# Interface mutations in a nanobody designed against a DUF7674 domain-containing protein

The target is a DUF7674 domain-containing protein.

Target sequence: MLPDAKIPLLIAQQIPALSPGMEQTGPVTQTIRTFTAYTKQLINKGQLQEVKKCFSMAGVLYRNGSTLLKNAIEDVFLYSISPFLEAQQYIKESLPQSLKHLRNQHLKNTLC

Starting nanobody, numbered sequentially like the target: QVQLQESGGGLVEAGGSLRLSCLGSGLDFSEMPMGWFRQAPGKEREFVASIDHDGGFTNYADSVKGRFTISRDNAKNTVYLQMSSLKPEDTAVYYCAGWRPRRRAVWGQGTQVTVSS

Here is the predicted structure of the unmutated complex.
């Protein structure tokens, strides 16, 4: 299990562009908000390779994180990108399997 | 049950203005972030603008920043997109969307905006 205190460093190592935004000591949920905002900017700019790196990181965090971190990936990250996943096929296809599975469970457990 | 309905689309000359409205029914609008996407022929839907549940935070695609303004009136369950300085490349079907936790987003049926040169 990845400790919450190490998450900003881990993200900064894999996604160096986020290093300035990862220096603060706030709760891990805020770290995920910053990470999510960056990911959405990449989606908006069509930078698919960098989007895939962010999605891979989100998958690692979800599989290996604390309960609080797993909930942030669900309730902040996937939540925030949900309309983009629905609007753009290439974004949907870029999700790692663990997050695709989680999203499919969400879609099956809700009725319109 | 949960439905969004766009209105206000139409034909407008380049440089003109148009205001789109999105009315929600069956929704708790005060708890829902909302946004606009658009789809030009032959393209996938692209993000235009979003607004958080109370209107305190907005975000815009670079292509519309400074020309479009998103706003909301929670008492009327309505989100607006004020479009100005319209260009032919803004021609698209505009869709209203609502974010829902751990669910599909809610989408309207779209309204056509056509900007003539």
């Amino acid at each position: 299990m990845l400790p919450d205190a190490k998450i900003p460093l881990l993200i900064a190592q894999q996604i160096p562009a986020l290093s300035p935004g990862m220096e603060q000591t706030g709760p891990v949920t805020q770290t995920i908000r910053t990470f999510t905002a960056y990911t959405k900017q990449l989606i908006n700019k069509g930078q698919l390779q960098e989007v895939k790196k962010c999605f891979s990181m989100a998958g690692v965090l979800y599989r290996n994180g604390s309960t609080l971190l797993k909930n942030a990936i669900e309730d902040v990250f996937l939540y925030s990108i949900s309309p983009f996943l629905e609007a753009q096929q290439y974004i949907k296809e870029s999700l790692p399997q663990s997050l695709k599975h989680l999203r499919n469970q969400h879609l099956k457990n809700t009725l319109c | 049950q949960v439905q969004l309905q766009e209105s206000g689309g139409g034909l407008v000359e380049a440089g003109g203005s148009l205001r789109l409205s999105c009315l929600g029914s069956g929704l708790d609008f005060s708890e829902m972030p909302m946004g606009w996407f658009r789809q030009a022929p032959g393209k996938e839907r692209e993000f235009v603008a979003s607004i958080d549940h109370d209107g305190g935070f907005t975000n815009y695609a670079d292509s519309v920043k400074g020309r479009f303004t998103i706003s909301r009136d929670n008492a009327k369950n309505t989100v607006y997109l004020q479009m100005s300085s319209l260009k032919p490349e803004d021609t698209a079907v505009y869709y209203c969307a609502g974010w829902r936790p751990r669910r599909r987003a809610v989408w309207g049926q779209g309204t056509q905006v056509t900007v003539s040169s």

Every structure and outcome described here is a model's prediction of the interface, and none comes from experiment.

## Variant 1

The nanobody receives W99S, P101D, R103Y and A105L in CDR3. W99 lies against target Y79, S80 and P83, P101 against Y79, R103 against T110, and A105 against P83 and E86. The variant scores far below the starting design, which remains the incumbent, the best design so far and the parent of each variant. No reliable binding mode emerges, possibly because serine and aspartate cover the surface around Y79 poorly.

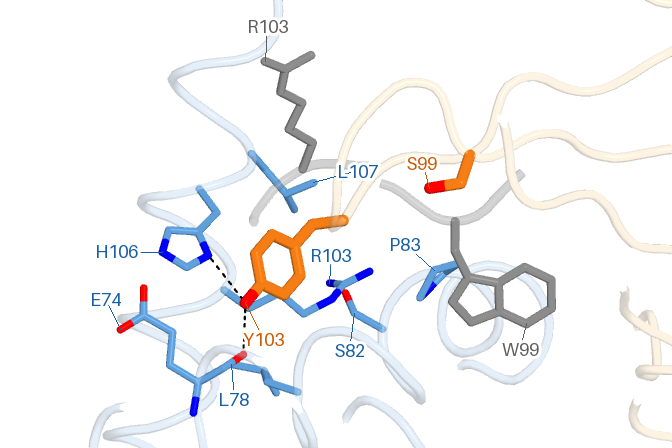
R103Y and W99S near target S82, P83 and H106, with old side chains gray, new ones orange and target residues blue. Here and below, any dashes link polar atoms that lie close in one sampled model; the description keeps to bonds found in a majority of the models.

## Variant 2

P33L and M34F alter CDR1, and W99F and R103Y alter CDR3. P33 touches target Y79, M34 has no stable partner, W99 covers Y79, S80 and P83, and R103 meets T110. The combination is predicted to be advantageous and becomes the incumbent.

L33 spans target Y79 and P83 and hydrogen-bonds to Y79 through its backbone. F99 settles against S82, P83 and E86, while Y103 extends along N109, T110 and L111. F34 still lacks a steady contact. Broader nonpolar packing plausibly explains the gain, although no mutation is isolated.

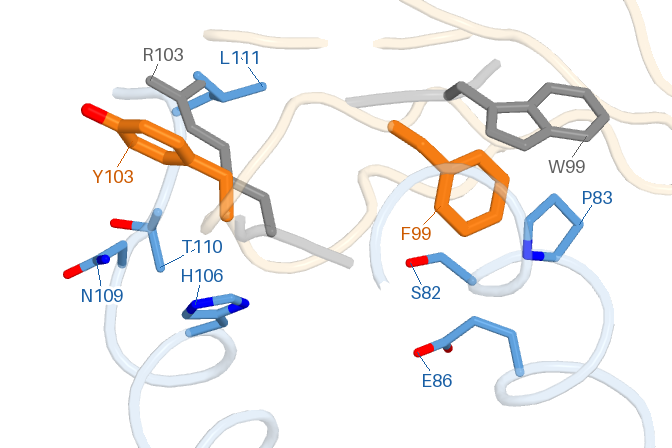
W99F and R103Y with target S82, P83, E86 and N109 to L111.

## Variant 3

M32F, H53D and R100A affect one CDR each. M32 and R100 rest on target L111, whereas H53 makes no lasting contact. The variant is far inferior by the score. All three new residues merely graze Y79, and nanobody R102 loses its hydrogen bonds to target N71 and N109. Uncovering L111 may unsettle CDR3.

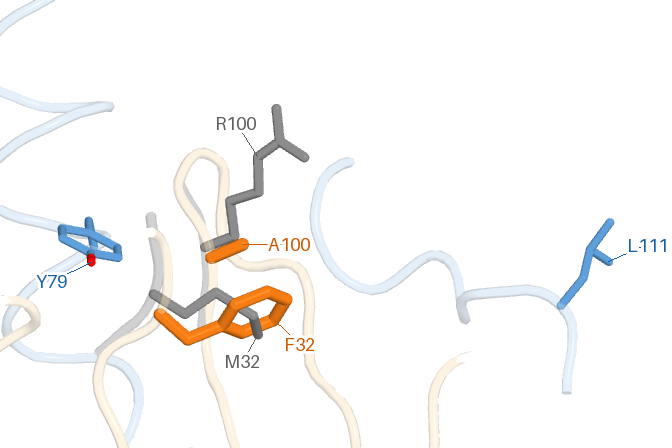
M32F and R100A beside target Y79 and L111.

## Variant 4

E31R in CDR1 accompanies R100L and A105P in CDR3. E31 brushes target Y79, R100 lies on L111, and A105 meets E86. This variant scores above the incumbent and replaces it, carrying all three mutations forward.

The new residues keep the same partners. Nanobody R45 gains a hydrogen bond to the backbone of target E86, while nanobody M32 loosens from L111. Leucine may suit the nonpolar L111 better than arginine, and proline may stiffen the loop, but their contributions cannot be separated.

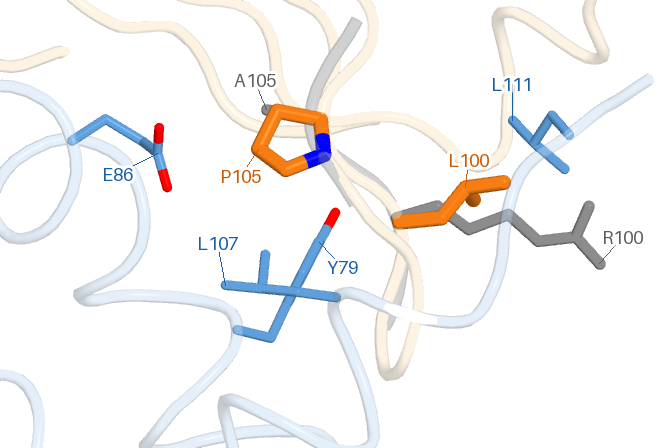
R100L and A105P with target Y79, E86, L107 and L111.

## Variant 5

R102Y, R104S and V106R all fall in CDR3. R102 forms salt bridges with target E74 and D75 and a hydrogen bond with N71. R104 contacts L107 and pairs its backbone with H106 and N109, and V106 skims L111. The mutations are predicted to destabilize the complex severely.

S104 preserves the backbone pairing and R106 leans on L111. Y102 hydrogen-bonds to D75 but cannot form salt bridges, so lost charge complementarity is a likely cost.

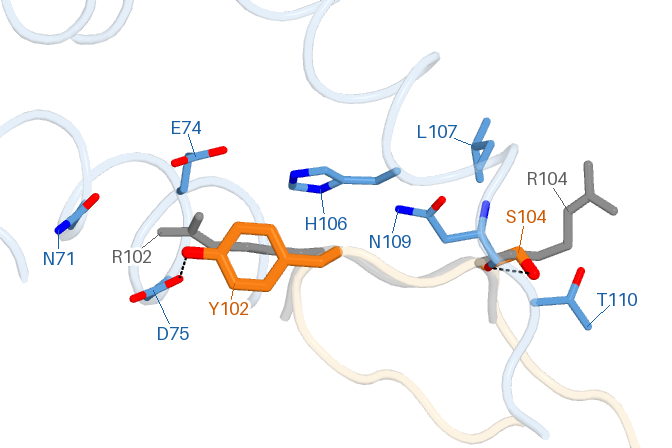
R102Y and R104S among target N71, E74, D75, H106 and N109.

## Variant 6

The mutations are L33H, F57Y, R102K and Y103V. L33 covers target Y79 and P83, F57 in CDR2 touches K40, R102 engages N71, E74 and D75, and Y103 lines N109 to L111. The set is predicted to be highly damaging.

V103 keeps its partners, but H33 releases P83 and Y57 leaves K40. Although positive, K102 reproduces neither the salt bridges nor the N71 bond, suggesting that arginine's reach and branched tip matter alongside its charge.

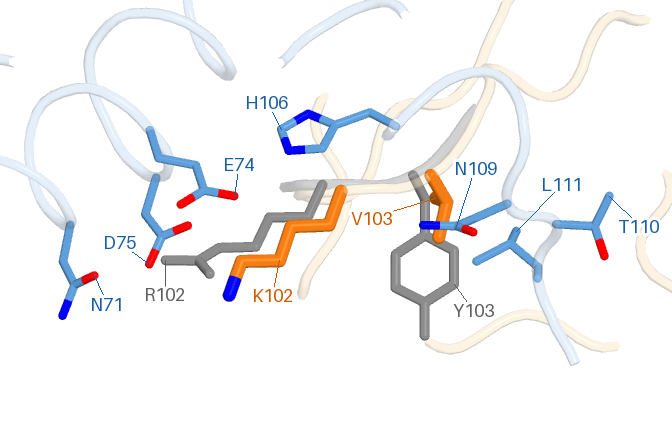
R102K and Y103V with target N71, E74, D75 and N109 to L111.

## Variant 7

F99T, L100F and P101I rewrite consecutive CDR3 residues. F99 sits on target S82, P83 and E86, L100 on L111, and P101 on D75 and Y79. The result scores far below the incumbent and has no dependable docked structure. Removing an aromatic ring and a shape-constraining proline together could deform the loop.

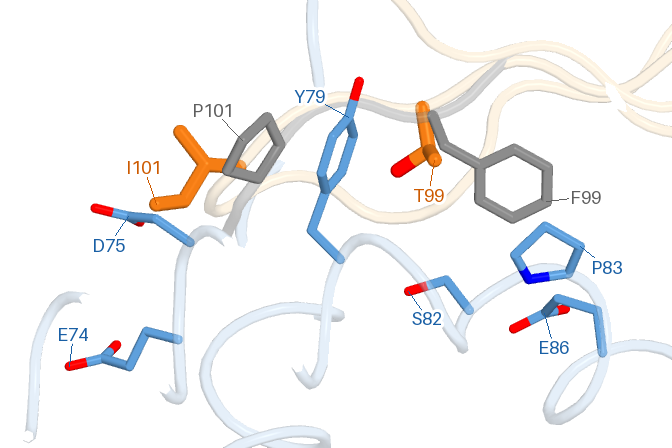
F99T and P101I laid onto the incumbent's pose, near target D75, Y79, P83 and E86.

## Variant 8

R31L is combined with F99M, P101Q and R102Y. R31 is marginal to target Y79, whereas F99 covers P83, P101 meets D75 and Y79, and R102 pairs with E74 and D75. By the score, the variant is markedly inferior. Its placement is uncertain, perhaps because CDR3 surrenders rigidity, aromatic packing and charge at once.

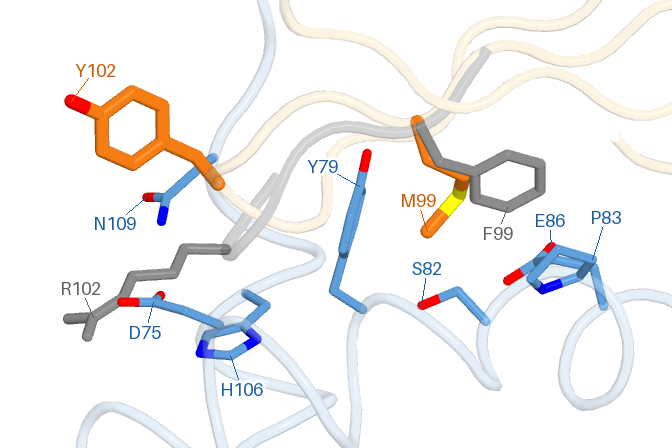
R102Y and F99M superposed on the incumbent's pose, with target D75, Y79, P83 and H106.

## Variant 9

F99Y, Y103T and R104T replace the CDR3 residues facing target S82, P83 and E86, N109 to L111, and L107, respectively. The prediction is strong destabilization.

Y99 adds Y79 to its partners, T103 lets go of T110, and T104 picks it up while retaining the backbone pairing. Nanobody D52 gains a salt bridge to target K40, while nanobody R45 and N59 lose hydrogen bonds to E86 and N44. These mixed changes do not readily explain so large a decline.

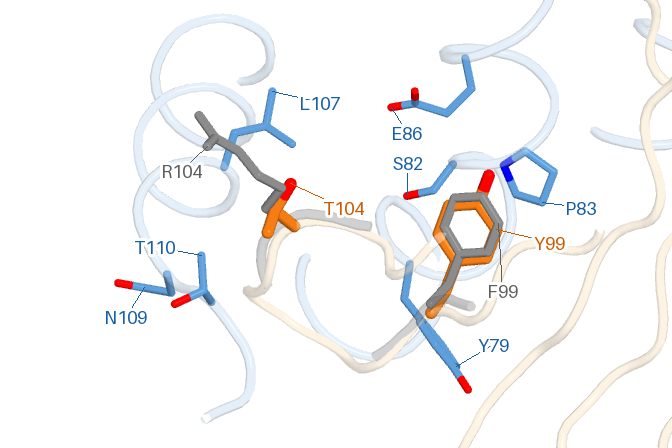
R104T and F99Y with target Y79, P83, E86, L107 and T110.

## Variant 10

L33P, Y103R and P105A restore starting residues. L33 currently touches target Y79 and P83, Y103 touches N109 to L111, and P105 touches E86. The reversions score far below the incumbent, and the model finds no convincing orientation. Since the starting design docks with these same residues, their effect probably depends on the surrounding sequence.

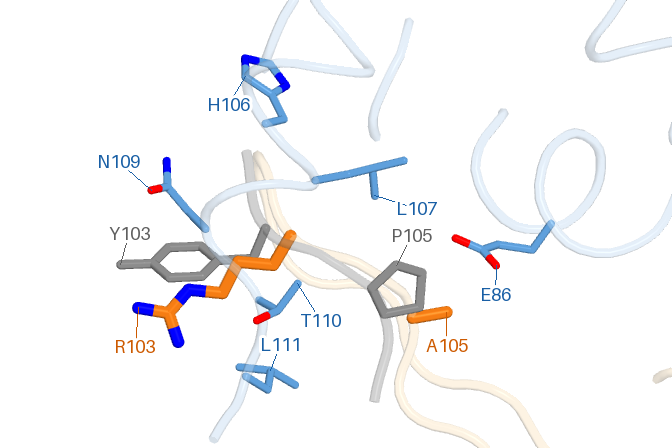
Y103R and P105A beside target E86 and N109 to L111.

## Variant 11

F99S, L100Y and R104S change the CDR3 residues on target S82, P83 and E86, on L111, and on L107. Together they are predicted to be very damaging.

Y100 stays on L111 and S104 keeps the backbone pairing. S99 touches P83 and hydrogen-bonds to the Y79 backbone, but abandons S82 and E86. Nanobody L33 and F47 also slip off P83, so a new polar bond apparently fails to compensate for thinner packing.

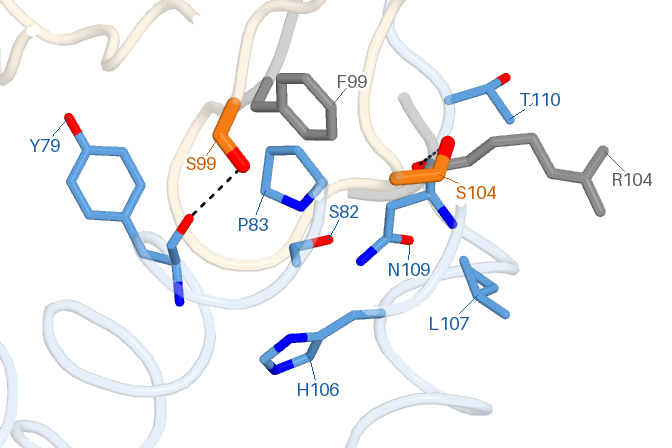
R104S and F99S with target Y79, P83, H106, L107 and N109.

## Variant 12

L33R, F57I, R102N and Y103L span all three CDRs. L33 contacts target Y79 and P83, F57 meets K40, R102 pairs with E74 and D75, and Y103 follows N109 to L111. The variant is much inferior by the score, and its position is unresolved. Charge is added at a largely nonpolar patch and removed from an acidic one, and either could be costly.

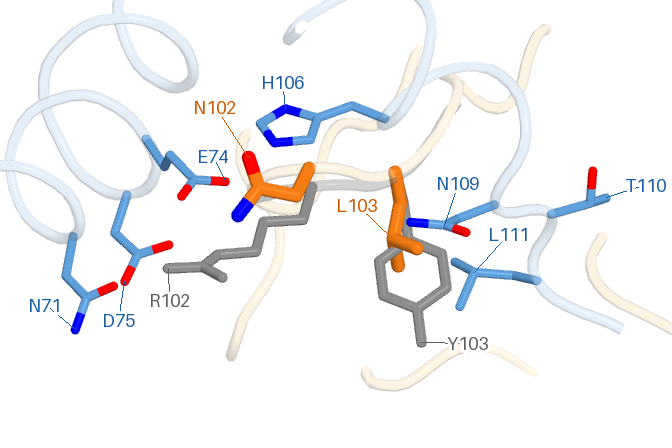
R102N and Y103L placed on the incumbent's pose, near target E74, D75 and N109 to L111.

## Variant 13

L27D and R31Y in CDR1 join L100D and R102L in CDR3. L27 and R31 lightly touch target L111 and Y79, respectively, while L100 rests on L111 and R102 bridges to E74 and D75. Severe destabilization is predicted, with no trustworthy complex. Aspartates near L111 and a leucine opposite the carboxylates would both be chemical mismatches.

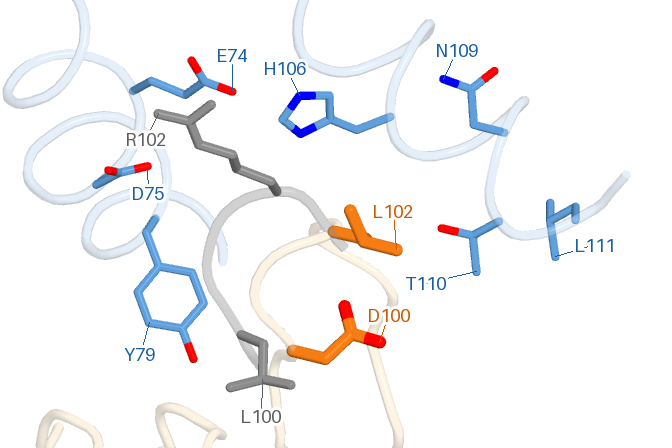
R102L and L100D with target E74, D75, Y79 and L111.

## Variant 14

This variant carries L27A, L33F, P101V and R102F. L27 grazes target L111, L33 and P101 share Y79, and R102 engages N71, E74 and D75. It scores well below the incumbent by a wide margin and cannot be placed reliably. Phenylalanine offers the acidic pair neither charge nor side-chain hydrogen bonds, and losing the proline may compound this.

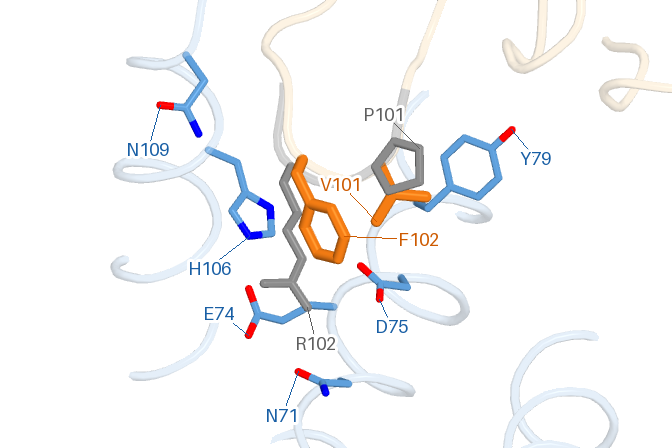
R102F and P101V overlaid on the incumbent's pose, with target N71, E74, D75 and Y79.

## Variant 15

F57P, L100Y, R102N and Y103W replace residues contacting target K40, L111, the E74 and D75 pair, and N109 to L111, respectively. The predicted damage is large, and no well-defined binding mode remains. Larger rings on either side of position 102 seem unable to offset its lost charge, although proline might also distort CDR2.

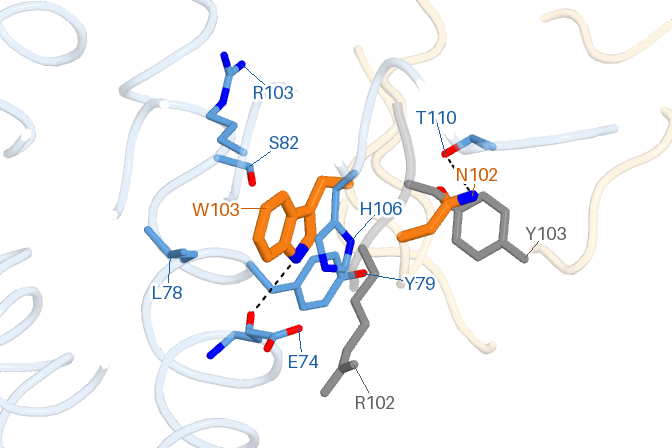
Y103W and R102N near target E74, Y79, H106 and T110.

## Variant 16

R31V, L33I, H53W and L100F are introduced together. R31 and H53 skim target Y79, L33 covers Y79 and P83, and L100 lies on L111. The mutations are predicted to be tolerated, scoring about level with the incumbent, which is retained.

V31 and I33 hydrogen-bond to Y79 through their backbones, W53 remains peripheral, and F100 keeps L111. I33 loses P83, but nanobody S50 reaches it, and nanobody D52 forms a salt bridge with target K40. Conservative nonpolar exchanges at 33 and 100 appear acceptable with the remainder of CDR3 intact.

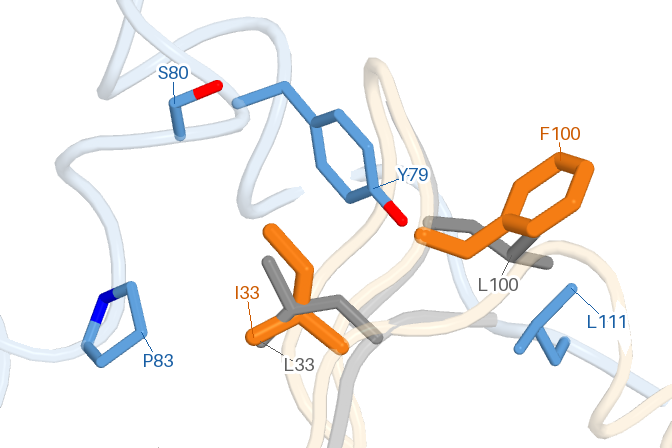
L33I and L100F with target Y79, S80, P83 and L111.

## Variant 17

F99L, R102L and V106F modify CDR3, where F99 covers target S82, P83 and E86, R102 pairs with E74 and D75, and V106 brushes L111. The variant falls far below the incumbent in score and lacks a credible docked arrangement. Hydrophobic side chains presumably cannot replace the salt bridges, and leucine lacks the flat face of F99.

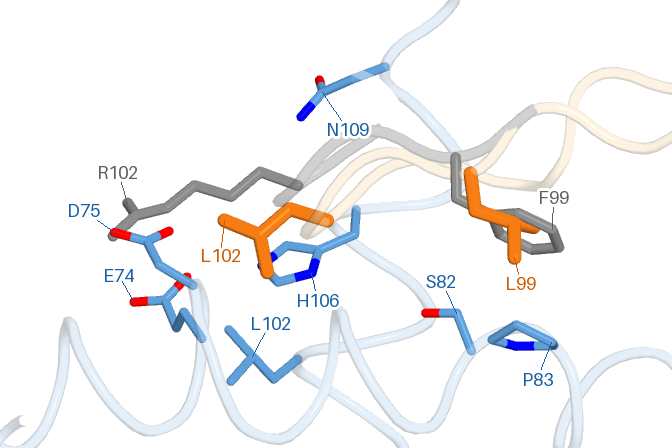
R102L and F99L mapped onto the incumbent's pose, near target E74, D75, S82 and P83.

## Variant 18

M32I accompanies the reversions F99W, L100R and Y103R. M32 lies at the fringe of target Y79 and L111, F99 covers S82, P83 and E86, and L100 and Y103 both contact L111. The variant is inferior by the score.

I32 remains marginal, and W99 keeps the existing partners while adding Y79. R100 only grazes Y79 and C112, R103 shifts to C112, and nanobody V2 also leaves L111. Exposure of this target leucine is a plausible cause of the decline.

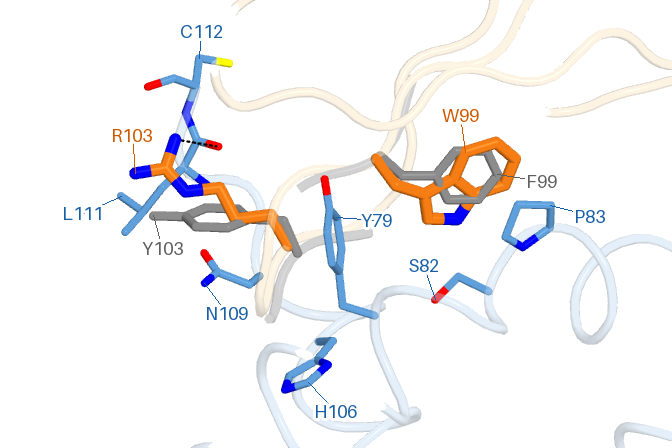
F99W and Y103R with target Y79, P83, L111 and C112.

## Variant 19

The mutations are R31K, L100M, R102N and P105L. R31 brushes target Y79, L100 meets L111, R102 engages N71, E74 and D75, and P105 touches E86. They are predicted to destabilize the complex greatly, leaving its geometry uncertain. The first two exchanges are conservative, so suspicion falls on the lost salt bridges and proline.

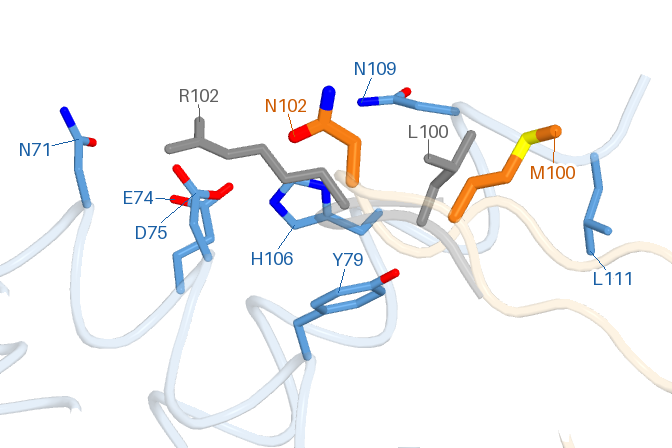
R102N and L100M beside target N71, E74, D75 and L111.

## The resulting design

Variant 4 is the best overall, combining E31R, P33L, M34F, W99F, R100L, R103Y and A105P. It scores far above the starting design, and its interface is predicted with confidence.

Final sequence: QVQLQESGGGLVEAGGSLRLSCLGSGLDFSRMLFGWFRQAPGKEREFVASIDHDGGFTNYADSVKGRFTISRDNAKNTVYLQMSSLKPEDTAVYYCAGFLPRYRPVWGQGTQVTVSS

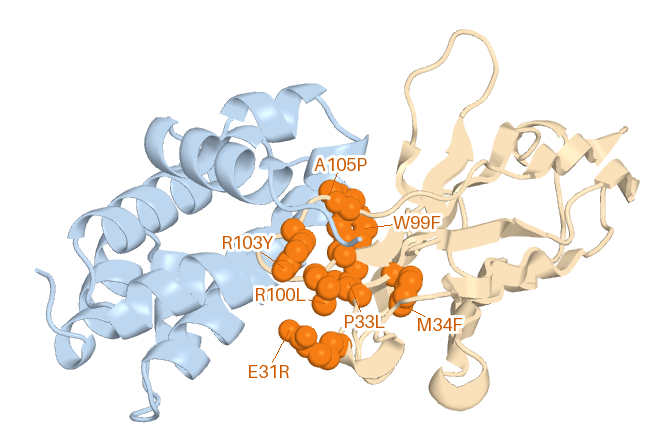
The complete final complex, with the target pale blue, the nanobody pale orange and side chains that differ from the start as orange spheres.

## What the target asks of a binder

Because mutations always arrive in groups, these preferences are inferences. The predictions most consistently favor arginine at nanobody position 102, facing target N71, E74 and D75. Every variant replacing it scores far lower, even with lysine.

The target helix surface from Y79 to A87 favors nonpolar cover: leucine or isoleucine at nanobody position 33, phenylalanine at 99, and framework F37, F47 and W107. Target L111 favors leucine or phenylalanine at 100, with tyrosine at 103 extending along the adjoining loop. Prolines at 101 and 105 may hold CDR3 in shape. Arginine is preferred at 104, where smaller residues keep the backbone pairing with target H106 and N109 but appear only in much lower-scoring variants. Peripheral positions 31 and 53 seem more permissive.

The predictions argue against replacing R102 or P101, putting a small polar residue at 99, and placing charged side chains at 100 or 103 opposite target L111.